Student: How does a nanobody grip a site where tryptophans and small residues with little to hold lie among charged side chains? The target is a DUF3168 domain-containing protein from Sphingomonas.

Target sequence: MTAREALRAGLMAALRPALTPLGVALFDAVPVRASVPQAVLGEPSDSDWGAAGIEGRELRVVLTLTDEGEQPRRLRTCVQAAEAVGLADVLADGWRVAALSVTATRMGKTGARWTASVEWRVRLWRAGQ

Starting nanobody: QVQLVESGGGLVQAGGSLRLSCAASGITSSVDFNGWYRQAPGKERELVAGIDWSHSFRYYADSVKGRFTISRDNAKNTVYLQMNSLKPEDTAVYYCAAFEFSPKFDIYWGQGTQVTVSS

This is the structural model for those sequences.
């Protein structure tokens, strides 16, 4: 299992209990039709971060949240819940979390639609693969 | 910033034991992982054992499993490698390493200690 696959699974597992009680429809692929508020976890990008026999990947991944209404109050609550998630120390296939941080949060409106994004930087590592 | 000093190497007969020590100085609480590496003449340096700060994860190369044990005394900032049932193929310079994963990935190396296993 790749670091990208392990991170996607780990973040979905962390986001689901944080967002589902708020009525958020959470997806890991862009849905054809979905109610609001909705959140889509994008495809992680990654780069080499390891050395000296330690397999390491640095990843960036964005959660995109969408809601409607005159005020983005509900969307702000969802964004704050997403920003607060943590990862388990060990993800699938022995990938260990060395770092997790929110690097950017953005919000904007186009027409009647409010959109926010939360971006994480994550560093994963394994020894002995 | 982090300085590592190995000790405990030497000459030992096959089947014998040695305990290597790696004392850290200048260290901050930011070290996330410690490793013992070895390099035999004409070979690349290889990771033989590793331990994380919490002791929840330990790694051993297949060639040393069941014979070598890594441990860490956090109060003394010292990492140990207990080497039992030594074989001539364990002959190498042994290096300890300290890894800081944040804010950038850094590796600090000791000077090395020679281990020689005679038949």
């Amino acid at each position: 299992m790749t670091a990208r696959e392990a991170l996607r699974a780990g973040l979905m597992a962390a986001l689901r209990p944080a967002l589902t009680p708020l009525g958020v429809a959470l997806f890991d692929a862009v849905p054809v039709r979905a109610s609001v508020p909705q959140a889509v976890l994008g495809e992680p990008s990654d780069s080499d971060w390891g050395a000296a026999g330690i397999e390491g990947r640095e990843l960036r991944v964005v959660l995109t949240l969408t809601d409607e209404g005159e005020q983005p109050r509900r969307l702000r609550t969802c964004v704050q819940a997403a920003e607060a998630v943590g990862l388990a120390d060990v993800l699938a296939d022995g990938w260990r979390v060395a770092a997790l941080s929110v690097t950017a949060t953005r919000m904007g409106k186009t027409g009647a639609r409010w959109t926010a994004s939360v971006e994480w930087r994550v560093r994963l590592w394994r020894a002995g693969q | 910033q982090v300085q590592l000093v190995e000790s405990g190497g030497g000459l030992v007969q096959a089947g014998g034991s040695l305990r290597l020590s790696c004392a850290a100085s200048g260290i901050t609480s930011s070290v996330d992982f410690n490793g013992w590496y070895r390099q035999a003449p004409g070979k690349e340096r290889e990771l033989v054992a590793g331990i994380d700060w919490s002791h929840s994860f330990r790694y051993y190369a297949d060639s040393v499993k069941g014979r070598f044990t890594i441990s860490r005394d956090n109060a003394k900032n010292t990492v140990y490698l207990q080497m039992n049932s030594l074989k001539p193929e364990d002959t190498a310079v042994y290096y300890c390493a300290a890894f800081e994963f944040s804010p950038k990935f850094d590796i600090y190396w000791g000077q090395g200690t020679q281990v020689t296993v005679s038949s």

Tutor: It has to cover nonpolar surface while leaving polar groups with partners or water. All structures and binding effects here are computed, and none is measured. Numbering is sequential along each chain, without an antibody scheme.

Student: I'll call the best design so far the parent sequence. Its K104, in CDR3, grazes the target's R123. Does K104→R do anything to binding at all?

Tutor: Not really, it's predicted to be neutral. Arginine keeps both the positive charge and the marginal contact, so the parent stays.

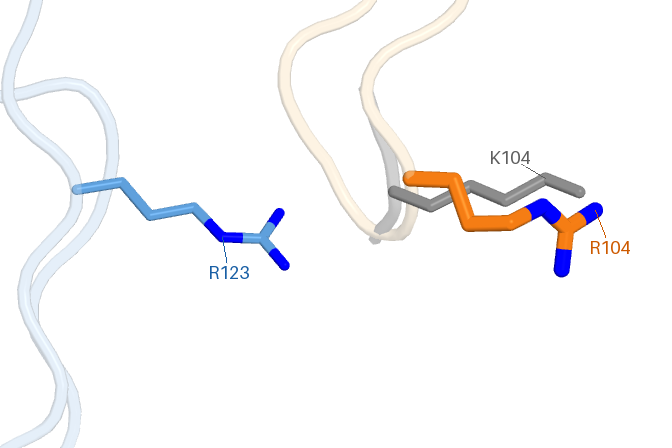
K104→R beside the target's R123, with the old side chain gray, the new one orange and the target blue. The close-ups each come from a single predicted structure, whose polar contacts are dashed; the description keeps to bonds found in a majority of the models.

Student: F33 in CDR1 rests on the target's I54 and W125, F57 in CDR2 on its R96, W125 and A127, and P103's backbone in CDR3 hydrogen-bonds to its R123. Tell me whether F33→V, F57→Y and P103→E leave binding better or worse.

Tutor: Worse, by prediction, with no reliable placement on the target. Valine may cover too little of W125, but this candidate can't separate the replacements.

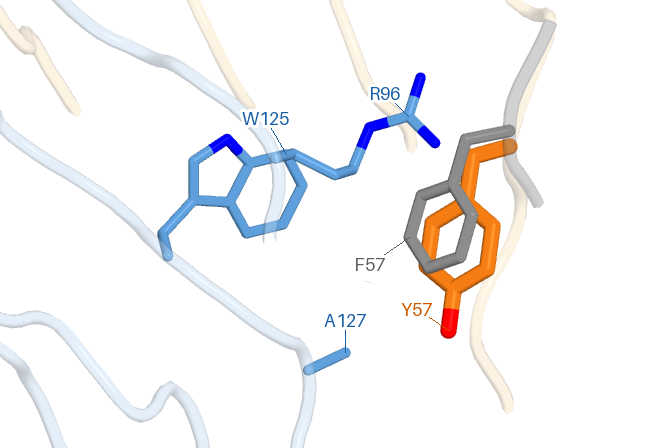
F57→Y with the target's R96, W125 and A127.

Student: Is binding worse or better with P103→G alone, at that same link to R123?

Tutor: Neither; it's modelled as unchanged. Glycine keeps the backbone hydrogen bond, which apparently doesn't need proline's ring. The parent stays.

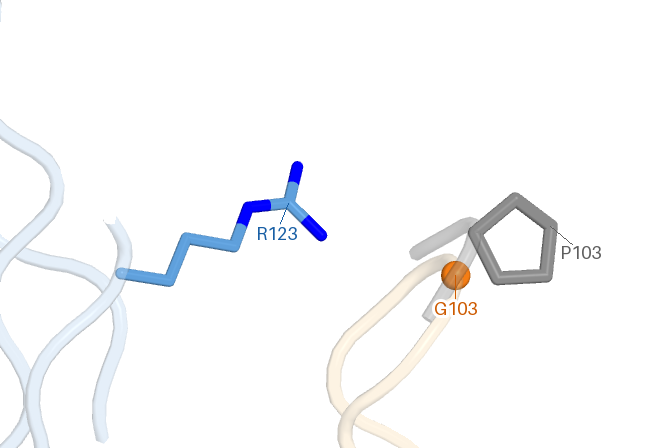
P103→G with the target's R123.

Student: F105, in CDR3, lies against the target's W49 and G50. Does F105→H affect binding?

Tutor: Yes, it's predicted to weaken it greatly, and no convincing pose emerges. Histidine's polar ring probably gives up water here without finding partners in return.

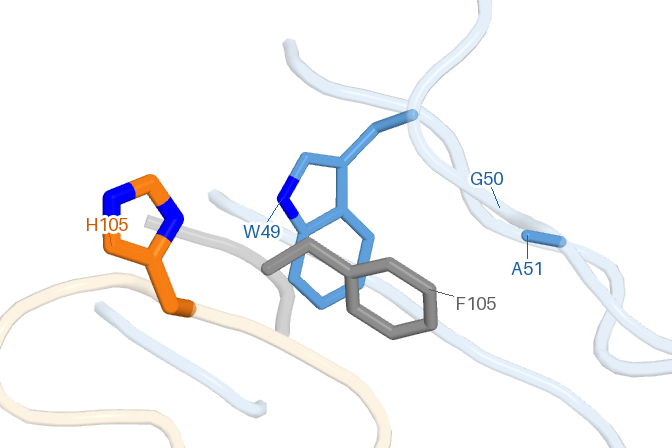
F105→H, overlaid on the parent's pose, with the target's W49, G50 and A51.

Student: H55 in CDR2 has no lasting contact, F57 covers the target's R96, W125 and A127, and F99 in CDR3 meets its I54. Do H55→N, F57→Y and F99→I leave binding better or worse?

Tutor: Better, in the prediction, so this becomes the parent. N55 remains uninvolved, Y57 lies on R96 and W125, and I99 only brushes I54. Tyrosine's hydroxyl might suit the partly polar surroundings, but the contacts don't explain the gain or single out a replacement.

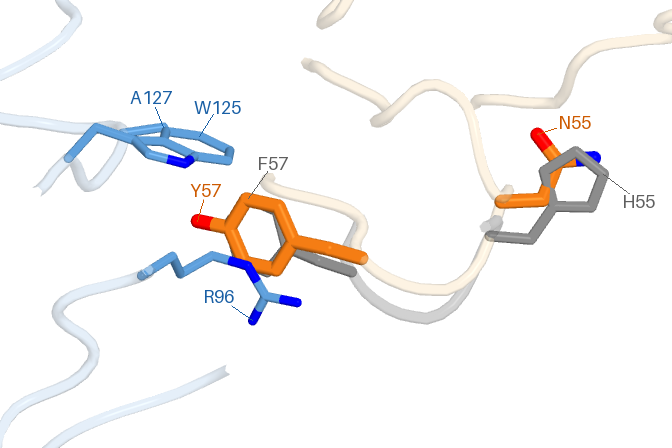
F57→Y and H55→N with the target's R96, W125 and A127.

Student: The binder's D52, in CDR2, has no steady contact. F101 in CDR3 touches the target's W49, A98 and W125, its backbone bonding to R123, and F105 now spans W49, G50, A51 and I54. Is binding worse or better with D52→A, F101→W and F105→W?

Tutor: Much worse, as computed, with no dependable pose. The tryptophans may crowd the interface, though losing the aspartate could also matter.

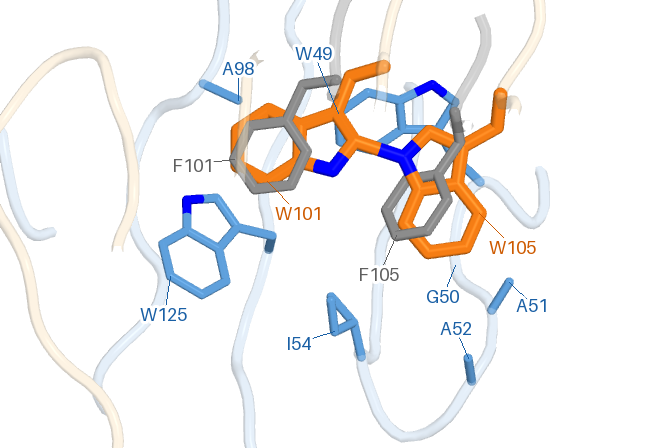
F105→W and F101→W with the target's W49, G50, A51, A52, I54, A98 and W125.

Student: S56 in CDR2 holds no contact, Y57 covers the target's R96 and W125, and F105 its patch around W49. Do S56→K, Y57→S and F105→Y change binding?

Tutor: Yes, they're expected to weaken it sharply, and the placement is uncertain. Removing the ring at 57, or adding a hydroxyl against a nonpolar patch, could each contribute.

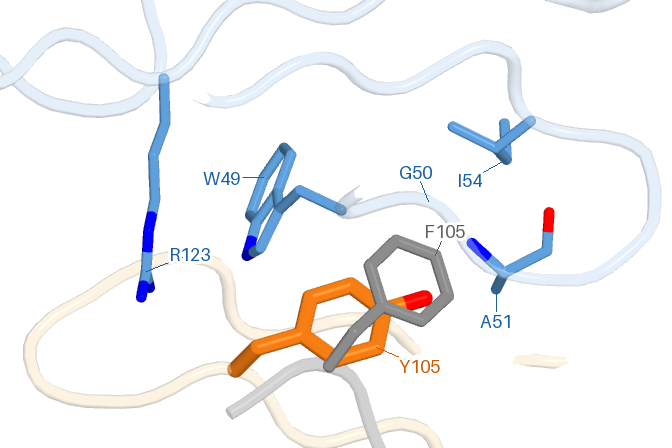
F105→Y with the target's W49, G50, A51, I54 and R123.

Student: Y59 in CDR2 sits on the target's A127 and G128, F101 on W49, A98 and W125, and the backbones of F101 and P103 bond to R123. Tell me whether Y59→S, F101→M and P103→E leave binding better or worse.

Tutor: Neither; predicted binding looks about equal. S59 and Y57 hydrogen-bond to the backbone of the target's A127, while E103 makes a salt bridge with R123 and a backbone bond to W49. M101 keeps W49 and W125 but loses A98 and R123, and the binder's W109 leaves the target's A52. Gains and losses may cancel, and the parent stays.

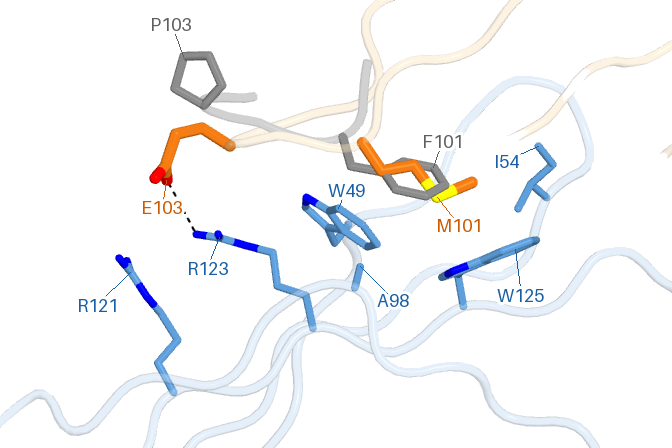
F101→M and P103→E with the target's W49, I54, A98, R121, R123 and W125.

Student: With Y57 lying on the target's R96 and W125, is binding worse or better with Y57→D?

Tutor: Far worse, by prediction, with no trustworthy pose. Aspartate might seem a natural partner for arginine, but it probably can't replace a broad ring against W125 and the flat face of R96.

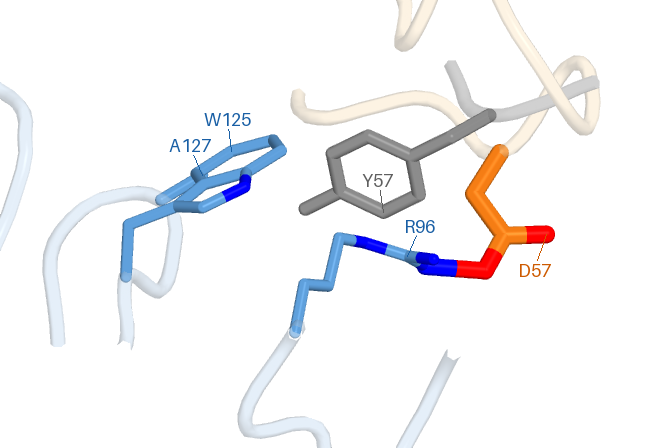
Y57→D with the target's R96, W125 and A127.

Student: Y57 covers the target's R96 and W125, Y59 its A127 and G128, and F105 its W49 patch. Do Y57→M, Y59→K and F105→M do anything to binding?

Tutor: Yes, they're modelled to weaken it greatly, leaving the pose unresolved. Losing the ring at 57 or bringing lysine near R96 could be responsible, but no replacement is isolated.

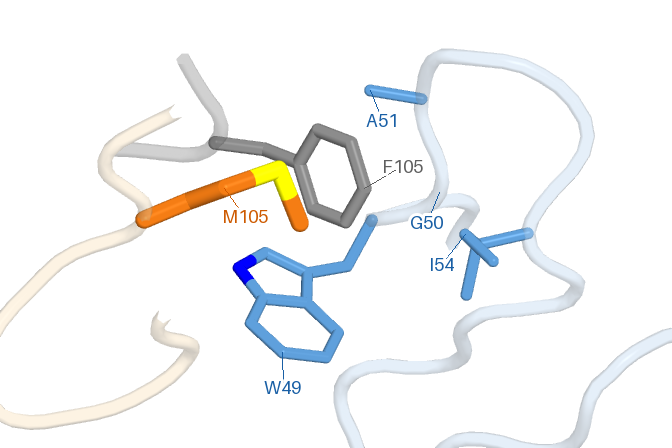
F105→M with the target's W49, G50, A51 and I54.

Student: Take those same tyrosines, plus S102 in CDR3, which skims the target's R123. Do Y57→N, Y59→R and S102→K leave binding better or worse?

Tutor: Considerably worse, as predicted, again without a credible pose. The ring at 57 is gone once more, and added positive charge may be unwelcome near the target's arginines.

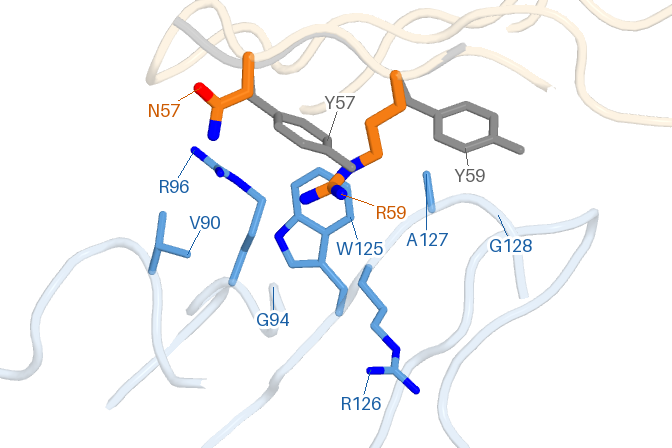
Y59→R and Y57→N, overlaid on the parent's pose, with the target's V90, G94, R96, W125, R126, A127 and G128.

Student: Y59 meets the target's A127 and G128, S102 skims R123, and F105 spans W49, G50, A51 and I54. Is binding worse or better with Y59→F, S102→R and F105→I?

Tutor: Neither; it's computed as unchanged, so the parent stays. F59 and I105 keep those contacts, and R102 finds no steady partner. This suggests that 59 needs no hydroxyl and 105 no aromatic ring.

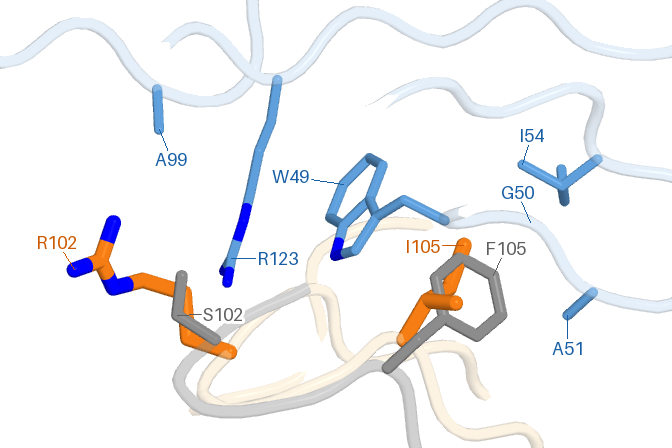
F105→I and S102→R with the target's W49, G50, A51, I54, A99 and R123.

Student: Does F105→M by itself, on that same patch, affect binding?

Tutor: Yes, it's predicted to strengthen it greatly, giving a new parent. M105 touches the same residues. The binder's L47 gains the target's G53, F101 makes a backbone bond to W49, and I107 takes over the target's A52 from W109. A flexible nonpolar chain probably lets the loop settle closer. The earlier loss with M105 therefore points to the accompanying replacements at 57 and 59.

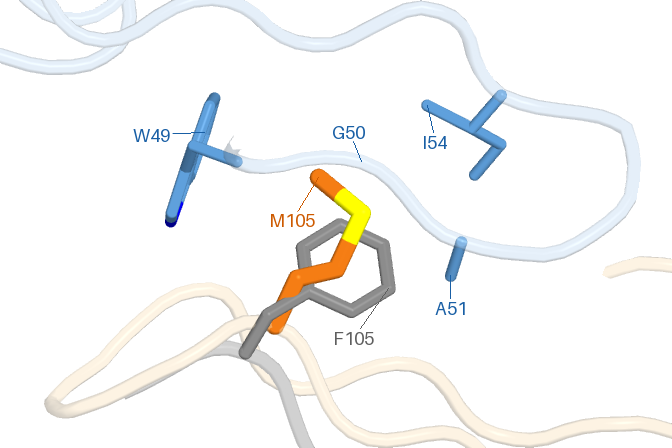
F105→M with the target's W49, G50, A51 and I54.

Student: In CDR3, S102 grazes the target's R123, K104 now grazes W49, and I107 rests on A51 and A52. Tell me whether S102→G, K104→R and I107→V leave binding better or worse.

Tutor: Better, as modelled, and they carry forward. G102 and P103 make backbone bonds to the target's W49, replacing F101's, while R104 still just brushes it. V107 keeps the target's A52 and W109 returns there, though L47 and I99 lose their packing. Glycine may ease the loop's turn, but the credit belongs to the set.

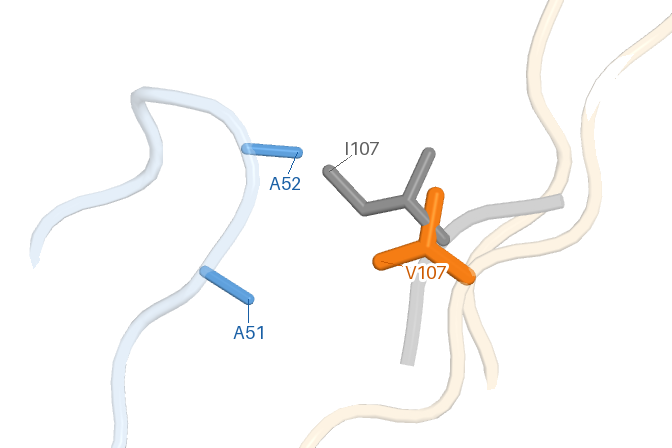
I107→V with the target's A51 and A52.

Student: V31, in CDR1, has no steady target contact. Is binding worse or better with V31→I?

Tutor: Neither; no change is predicted. Isoleucine doesn't engage the target either, so the parent stays.

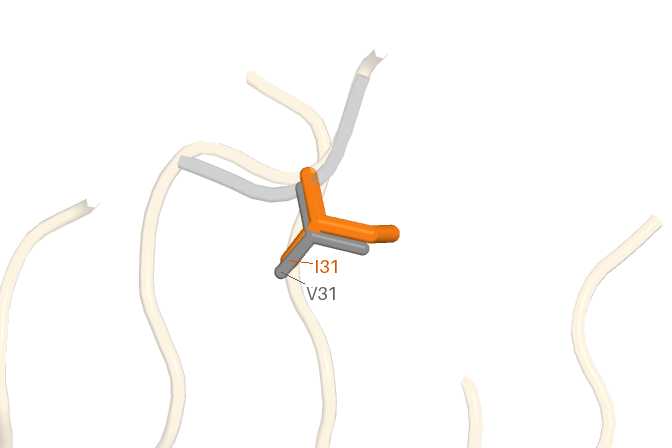
V31→I, with no target residue close enough to draw.

Student: G102 and P103 bond to the target's W49 through their backbones, and V107 rests on its A52. Do G102→K, P103→G and V107→N alter binding?

Tutor: Yes, they're expected to weaken it greatly. K102 and G103 make backbone bonds to both W49 and R123, yet N107 loses A52 and merely grazes A51. Lost nonpolar packing, a looser loop or lysine near R123 may outweigh the extra bonds.

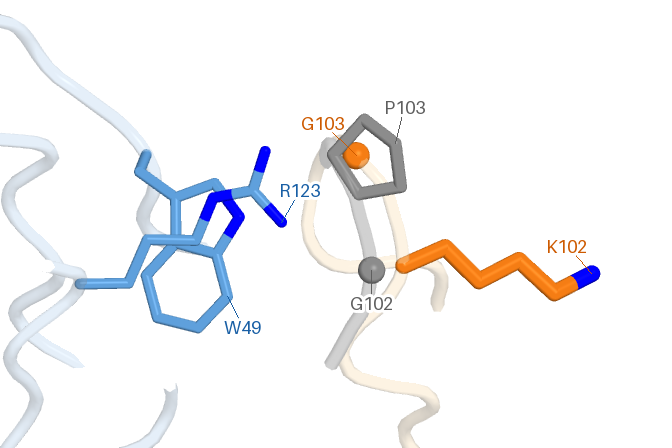
P103→G and G102→K with the target's W49 and R123.

Student: D106, in CDR3, makes no lasting target contact. Does D106→Y leave binding better or worse?

Tutor: Neither; predicted binding looks about equal. The tyrosine finds no partner, presumably facing water, and isn't kept.

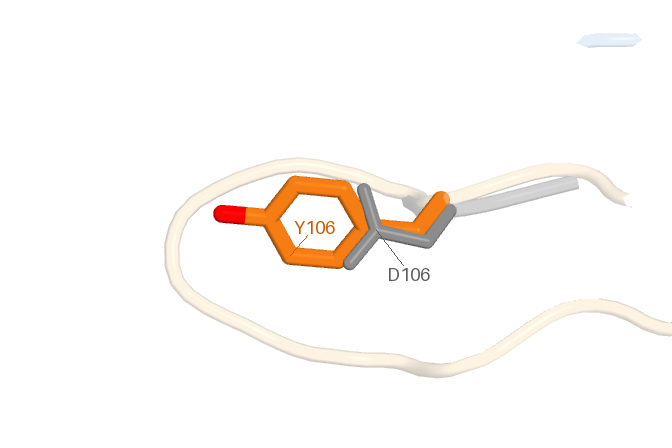
D106→Y, with no target residue near enough to show.

Student: Which design is best overall?

Tutor: The one carrying H55→N, F57→Y, F99→I, S102→G, K104→R, F105→M and I107→V. Its interface is modelled with confidence, and its predicted binding is far better than the starting nanobody's.

Final sequence: QVQLVESGGGLVQAGGSLRLSCAASGITSSVDFNGWYRQAPGKERELVAGIDWSNSYRYYADSVKGRFTISRDNAKNTVYLQMNSLKPEDTAVYYCAAIEFGPRMDVYWGQGTQVTVSS

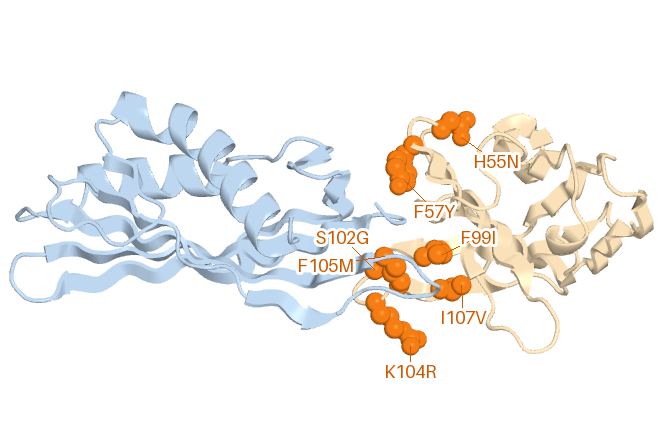
The final complex, with the target pale blue, the binder pale orange and side chains that differ from the start as orange spheres.

Student: So what does this target want from a binder?

Tutor: The predictions favor nonpolar cover around its W49 and W125, edged with backbone hydrogen bonds. The binder's F33, an aromatic ring at 57 and F101 surround the target's W125, with Y59 on A127 and G128. Position 105 suits a nonpolar side chain, methionine above all, across the target's W49, G50, A51 and I54. G102 and P103 offer their backbones to W49, while V107 and the framework's Y37 and W109 hold the target's A52.

They disfavor aspartate at 57 and histidine at 105 most clearly. Other non-aromatic residues at 57, larger rings at 101 or 105, positive charge at 59 and asparagine at 107 are suspect, though seen only in combinations. Positions 31 and 106 appear to offer little, and extra hydrogen bonds alone don't ensure better predicted binding.